# Mutating an antibody Fv against Neisseria mAFB alternative

The target is mAFB alternative from Neisseria, possibly a single domain of it: MSLTVDGEMAGGNRPPKSITSNSKADASTQPSLQAQLIGEQISSGHAYNKHVIRQQEFTDLNINSPADFARHIENIVSHPTNMKELPRGRTAYWDDKTGTIVIRDKNSDDGGTAFRPTSGKKYYDDL

The starting Fv, with its heavy chain (HC) and light chain (LC) each numbered sequentially: VH: QVQLVESGGGLVKPGGSLRLSCVSSGFLIDNHDMSWVRQAPGGGLEWVANIFLGLDYKYYVDSVKGRFTSSRDNTKNSLFLQLNSLRAEDTGIYYCTRTANGIDNWGQGTLVTVSS VL: DVVLTQSPLSLPVILGQPASISCRSSQSLVTSDGVTWLNWFQQRPGQSPRRLIYKLSERSSGVPERFSGSGSGTDFTLEISRVEAEDVGIYYCMQTKTTSDTFGQGTKVEIK

Every structure and outcome here comes from computational prediction, not from a laboratory measurement.

## LC CDR3 and HC CDR2

The first mutant, LC K97->Y, has lower predicted affinity than the starting design, which remains the template. The lysine makes a backbone-to-backbone hydrogen bond with target G89. Tyrosine could in principle do the same, and the mutant cannot be placed reliably, so the contacts leave the loss unexplained.

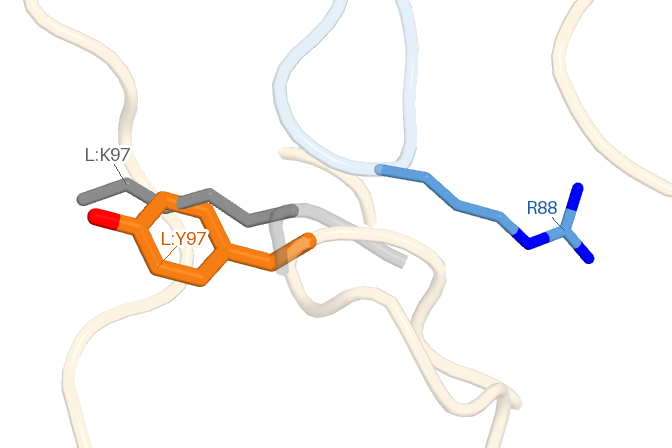
LC K97->Y near target R88, with the old side chain in gray, the new one in orange and the target in blue. The close-ups each come from a single predicted structure, whose polar contacts are dashed; the text goes by what most predictions agree on, which may be fewer bonds.

HC L55->V leaves predicted affinity about the same and is not kept. The leucine rests against target H46 and T113. Valine is shorter but still hydrophobic, which may suffice, although its modelled position is uncertain.

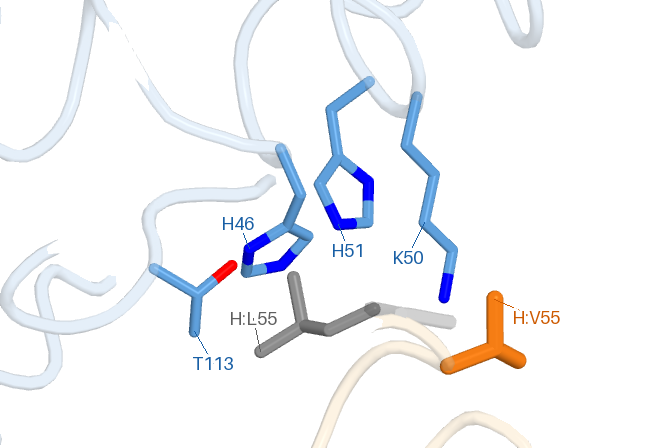
HC L55->V with target H46, K50, H51 and T113.

## Around target residues E85 to R90

HC D33->L/F52->R/L53->A/N101->F is expected to be a weaker binder. In the template, HC D33 forms a salt bridge with target R90, HC F52 lies against that arginine, and HC L53 meets target I103 and Y123. HC N101 only grazes the target. The mutant has no dependable pose, but removing an acid and adding a base beside an arginine is plausibly unfavorable.

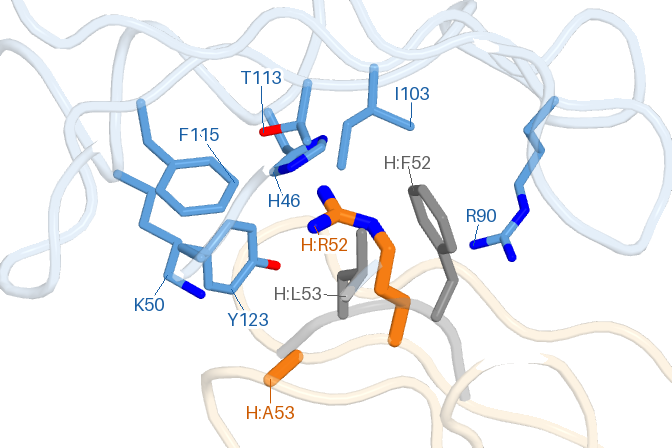
HC F52->R/L53->A, overlaid on the template's pose, with target residues including R90, I103 and Y123.

Combining HC N31->Y/D33->L with LC D33->R/T99->S is predicted to diminish binding. Originally, HC N31 touches target Y123, while LC D33 hydrogen-bonds to the backbone of target E85 and LC T99 to target N107. Leucine at HC 33 cannot keep the salt bridge to target R90, but with four changes and an uncertain structure, none can be singled out.

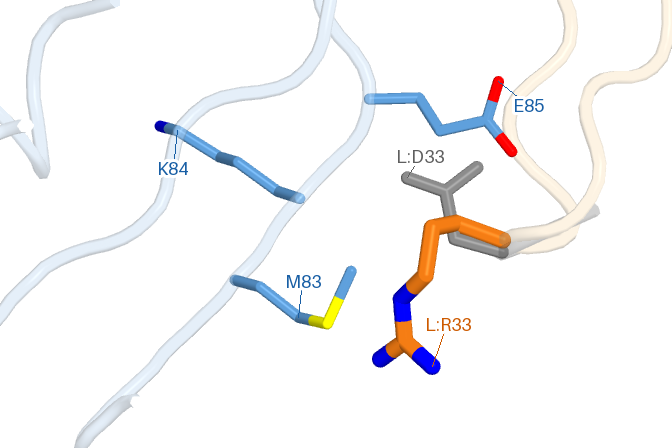
LC D33->R, overlaid on the template's pose, beside target M83, K84 and E85.

Predicted affinity is lower for LC W37->M/D101->N. The tryptophan covers target L86 and P87, and the aspartate pairs with target R88. The new contacts are unresolved, but the cost may come from giving up a broad ring, a complementary charge, or both.

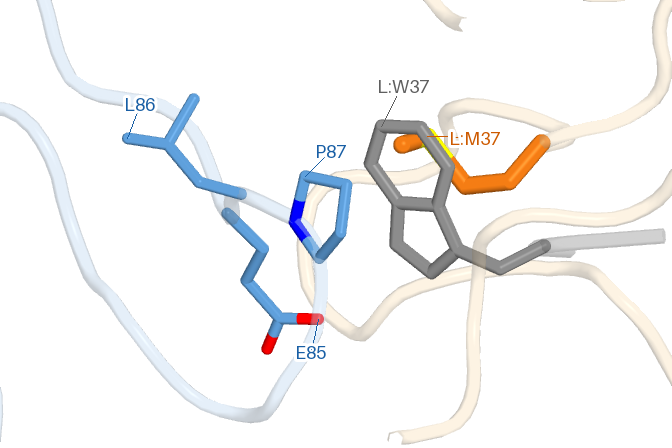
LC W37->M with target E85, L86 and P87.

HC D33->R/G54->L/G102->R together with LC T96->A is expected to bind more weakly. Arginine replaces the acid facing target R90, and bulky residues replace glycines near target K50 and P87. LC T96, which contacts target P87 and R88, is trimmed. Repulsion or crowding could be responsible, though there is no trustworthy pose to check.

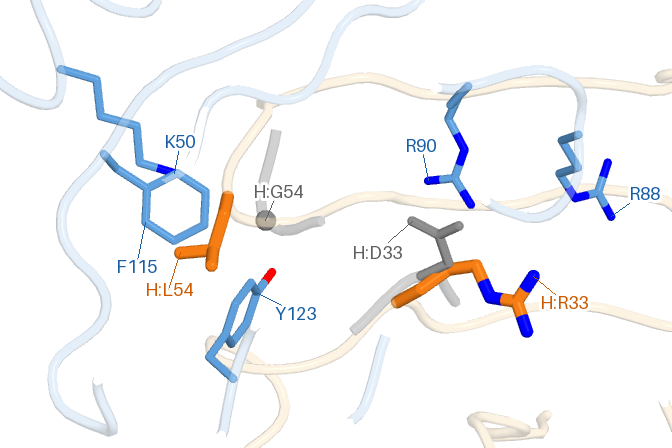
HC D33->R/G54->L, overlaid on the template's pose, with target residues including K50, R88 and R90.

With HC N50->Y, predicted affinity is essentially unchanged. The tyrosine leans on target R88, which the asparagine only brushed. LC K97 gains a backbone hydrogen bond to that arginine while LC T99 loses its bond to target N107, perhaps an even trade. The starting design is still the template.

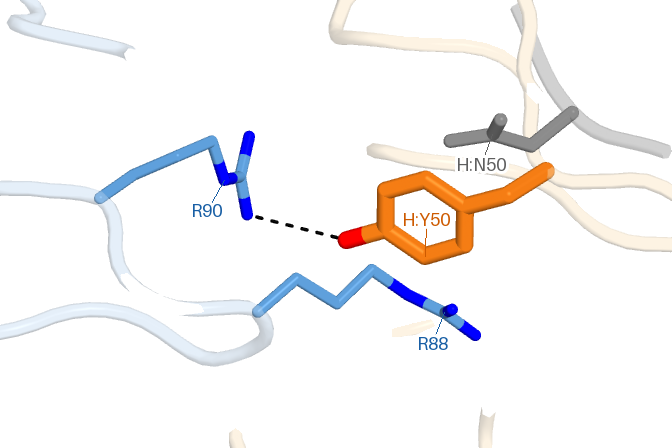
HC N50->Y beside target R88 and R90.

## HC CDR1 and CDR2

HC N31->Y/G54->D is predicted to boost binding greatly, and it becomes the template. HC N31 touched only target Y123, whereas the tyrosine lies against both F115 and Y123 and hydrogen-bonds to Y123 through its backbone.

HC G54 offered just a backbone hydrogen bond to target K50. The aspartate forms a salt bridge with that lysine, hydrogen-bonds to target H46, H51 and T113, and touches F115. A positive charge surrounded by hydrogen-bond donors is a natural setting for a carboxylate, although this mutant cannot divide the credit between its two mutations.

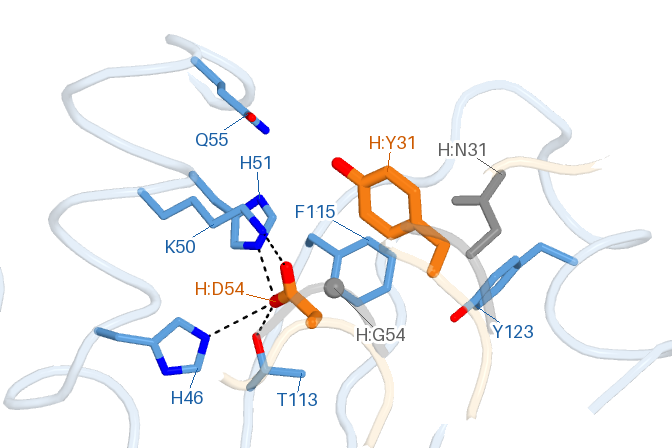
HC N31->Y/G54->D among target H46, K50, H51, Q55, T113, F115 and Y123.

Against this template, HC Y31->F has far lower predicted affinity. Only a hydroxyl is removed, yet the residue loses its contact with target F115 and its backbone hydrogen bond, and now scarcely reaches target Y123. The hydroxyl probably helps seat the ring, so an aromatic side chain alone seems insufficient.

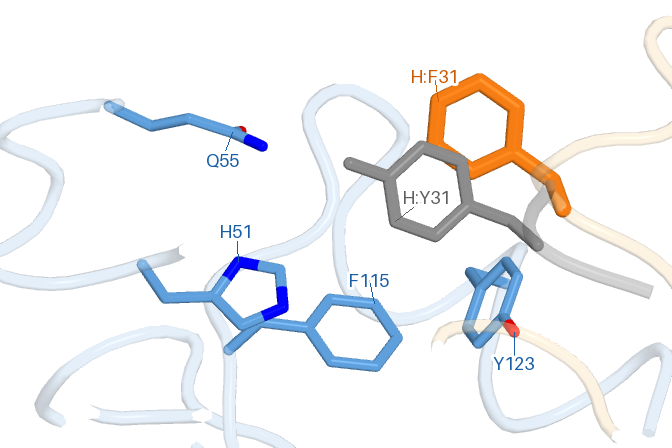
HC Y31->F with target H51, Q55, F115 and Y123.

HC Y57->F is predicted to be neutral for binding and is not adopted. Either ring rests on target S108, and phenylalanine also reaches target D109. This hydroxyl appears dispensable.

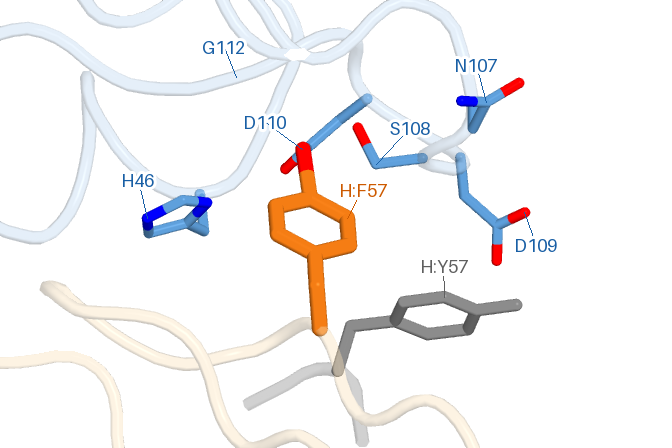
HC Y57->F near the target loop containing N107, S108, D109 and D110.

HC D30->K/S35->A/F52->L/D54->S is expected to be a much weaker binder. Both acids that pair with target K50 disappear, one becoming a like charge. The ring against target R88 and R90 also goes, while HC S35 had little contact to lose. The lost charge pairing is a likely cause, but the mutant's placement is too uncertain to confirm it.

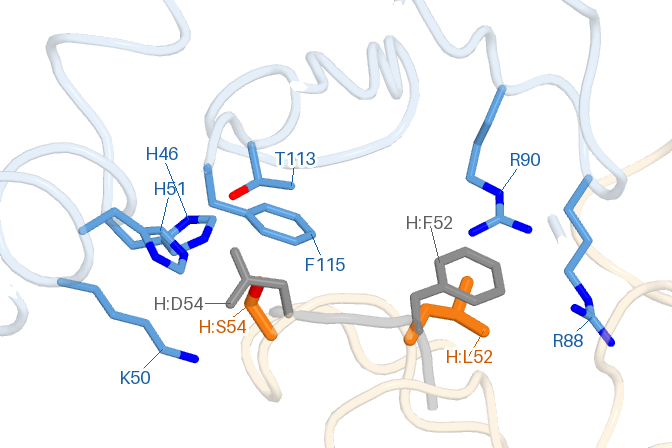
HC F52->L/D54->S with target residues including H46, K50, H51, R88 and R90.

HC L53->G lowers predicted affinity. The leucine sits against target I103 and F115, where glycine makes no lasting contact. Neighboring HC L55 and HC D56 pick up contacts, apparently too little to make up for uncovering this hydrophobic patch.

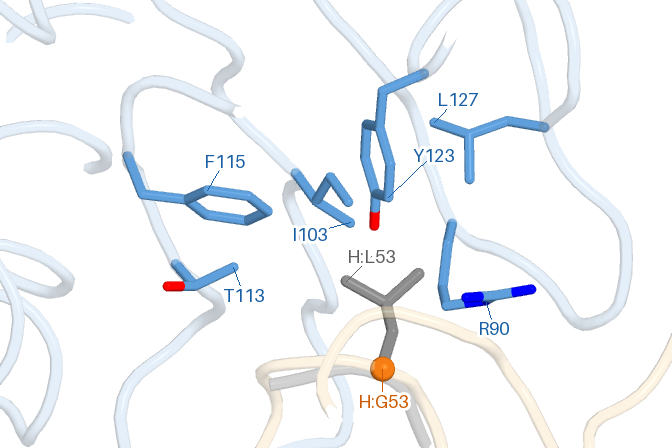
HC L53->G with target residues including I103, T113 and F115.

For HC Y31->T/S35->G, predicted affinity is far lower. Threonine touches target S119 instead of F115 and Y123, and glycine loses the serine's faint contact with target R88. The whole pose shifts, breaking the salt bridges from HC D30 to target K50 and from HC D33 to target R90. Together with the phenylalanine mutant, this suggests that HC Y31 anchors the Fv.

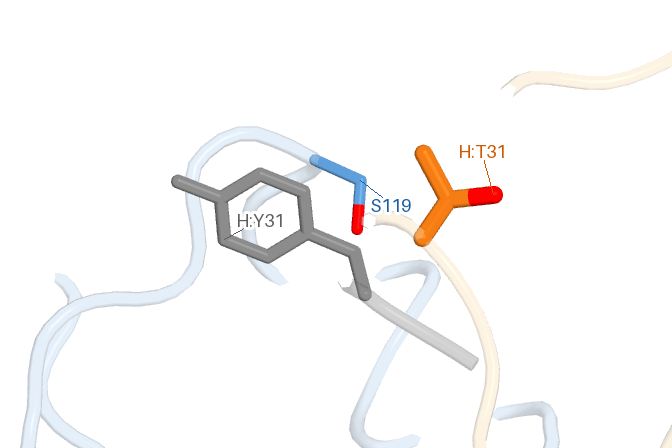
HC Y31->T beside target S119, with the template overlaid on the new pose.

HC Y57->D is expected to be a stronger binder and is carried forward. The aspartate keeps the contact with target S108 and adds a hydrogen bond that the template's tyrosine lacks. Since phenylalanine made little difference, a short, well-placed acceptor seems more useful here than a ring.

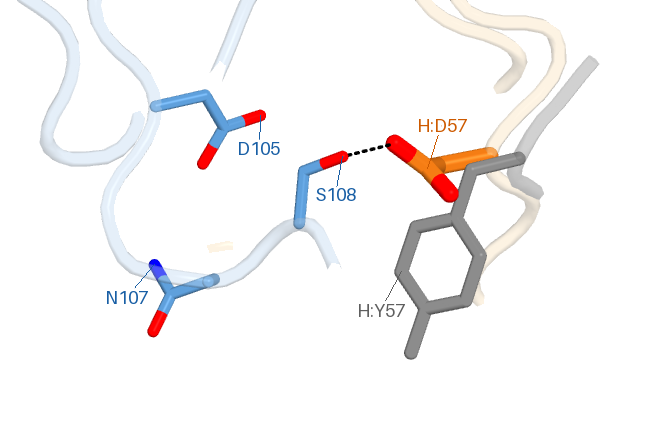
HC Y57->D with target D105, N107 and S108.

Predicted affinity holds about level with HC D30->L, so the template stays. The salt bridge to target K50 gives way to a glancing contact. That bridge may be expendable because HC D54 also pairs with the lysine.

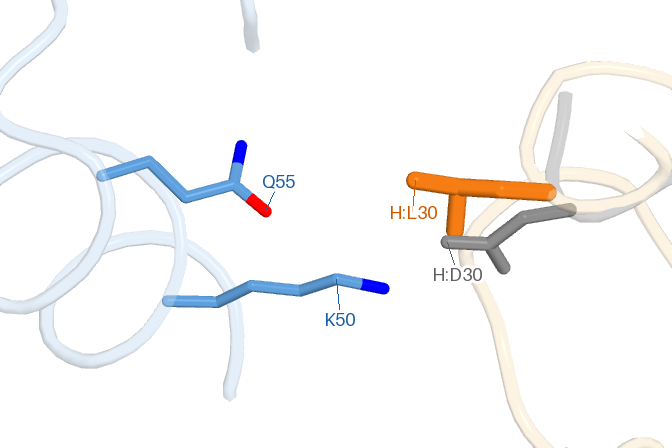
HC D30->L beside target K50 and Q55.

HC H32->Y/L53->R is predicted to diminish binding sharply. The histidine hardly touched target Y123, and the tyrosine finds no stable partner. The arginine still meets target I103, but loses F115 and brings its charge close to target R90. Repulsion and poorer hydrophobic packing are the likeliest explanation, though the arginine is not tested alone.

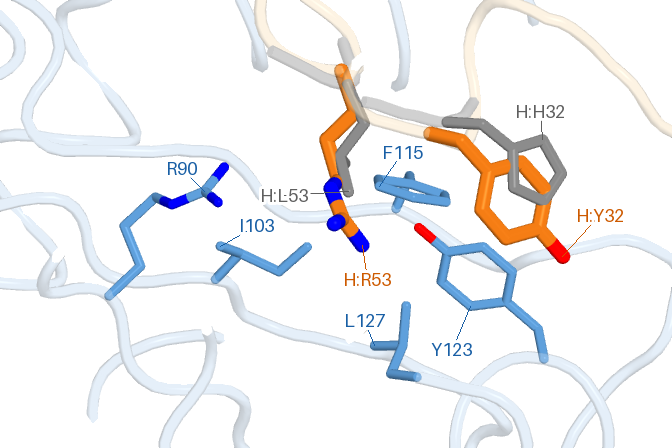
HC H32->Y/L53->R with target R90, I103, F115, Y123 and L127.

## HC position 52 and the LC loops

HC F52->I with LC V30->L/E58->N/T98->S has higher predicted affinity, and all four mutations are kept. The phenylalanine pressed against target R88 and R90, which isoleucine only skims. Before and after, LC positions 30 and 58 make no steady contact, and LC 98 just grazes target R88. Elsewhere, HC L55 gains contact with target D110, while HC N50 loses its packing against target R88 and LC K97 its bond to target G89. These contacts do not explain the gain.

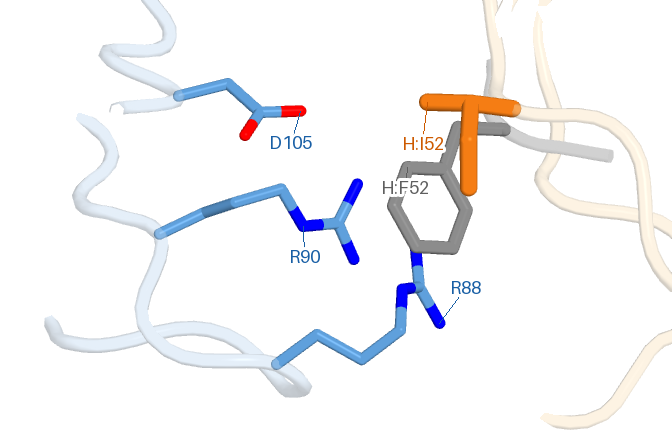
HC F52->I with target R88, R90 and D105.

## The whole interface

This last mutant is the best overall, with far higher predicted affinity than the start and a confidently modelled interface. It carries HC N31->Y/F52->I/G54->D/Y57->D and LC V30->L/E58->N/T98->S.

Its sequence is: VH: QVQLVESGGGLVKPGGSLRLSCVSSGFLIDYHDMSWVRQAPGGGLEWVANIILDLDDKYYVDSVKGRFTSSRDNTKNSLFLQLNSLRAEDTGIYYCTRTANGIDNWGQGTLVTVSS VL: DVVLTQSPLSLPVILGQPASISCRSSQSLLTSDGVTWLNWFQQRPGQSPRRLIYKLSNRSSGVPERFSGSGSGTDFTLEISRVEAEDVGIYYCMQTKSTSDTFGQGTKVEIK

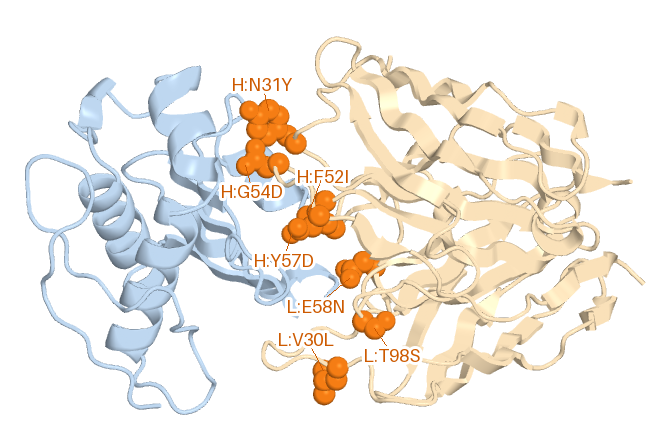
The final complex, with the target in pale blue, the Fv in pale orange and side chains that differ from the start as orange spheres.

The predictions favor a binder anchored by HC CDR1 and CDR2. They prefer tyrosine at HC 31, which in the final model lies against target H51, F115 and Y123 and hydrogen-bonds to Q55. Aspartate suits HC 54, among target H46, K50, H51 and T113, and also HC 57, beside target S108. A hydrophobic leucine suits HC 53, against target I103.

They also favor keeping HC D33, which ends up paired with target R88 and R90, and LC W37, over target E85 to P87, although both were changed only alongside other residues. HC positions 30, 50 and 55 each tolerate the single substitution tried. The changes to avoid are replacing HC Y31, stripping the side chain from HC 53 and, judging from the combined mutants, placing positive charge near target K50 or R90.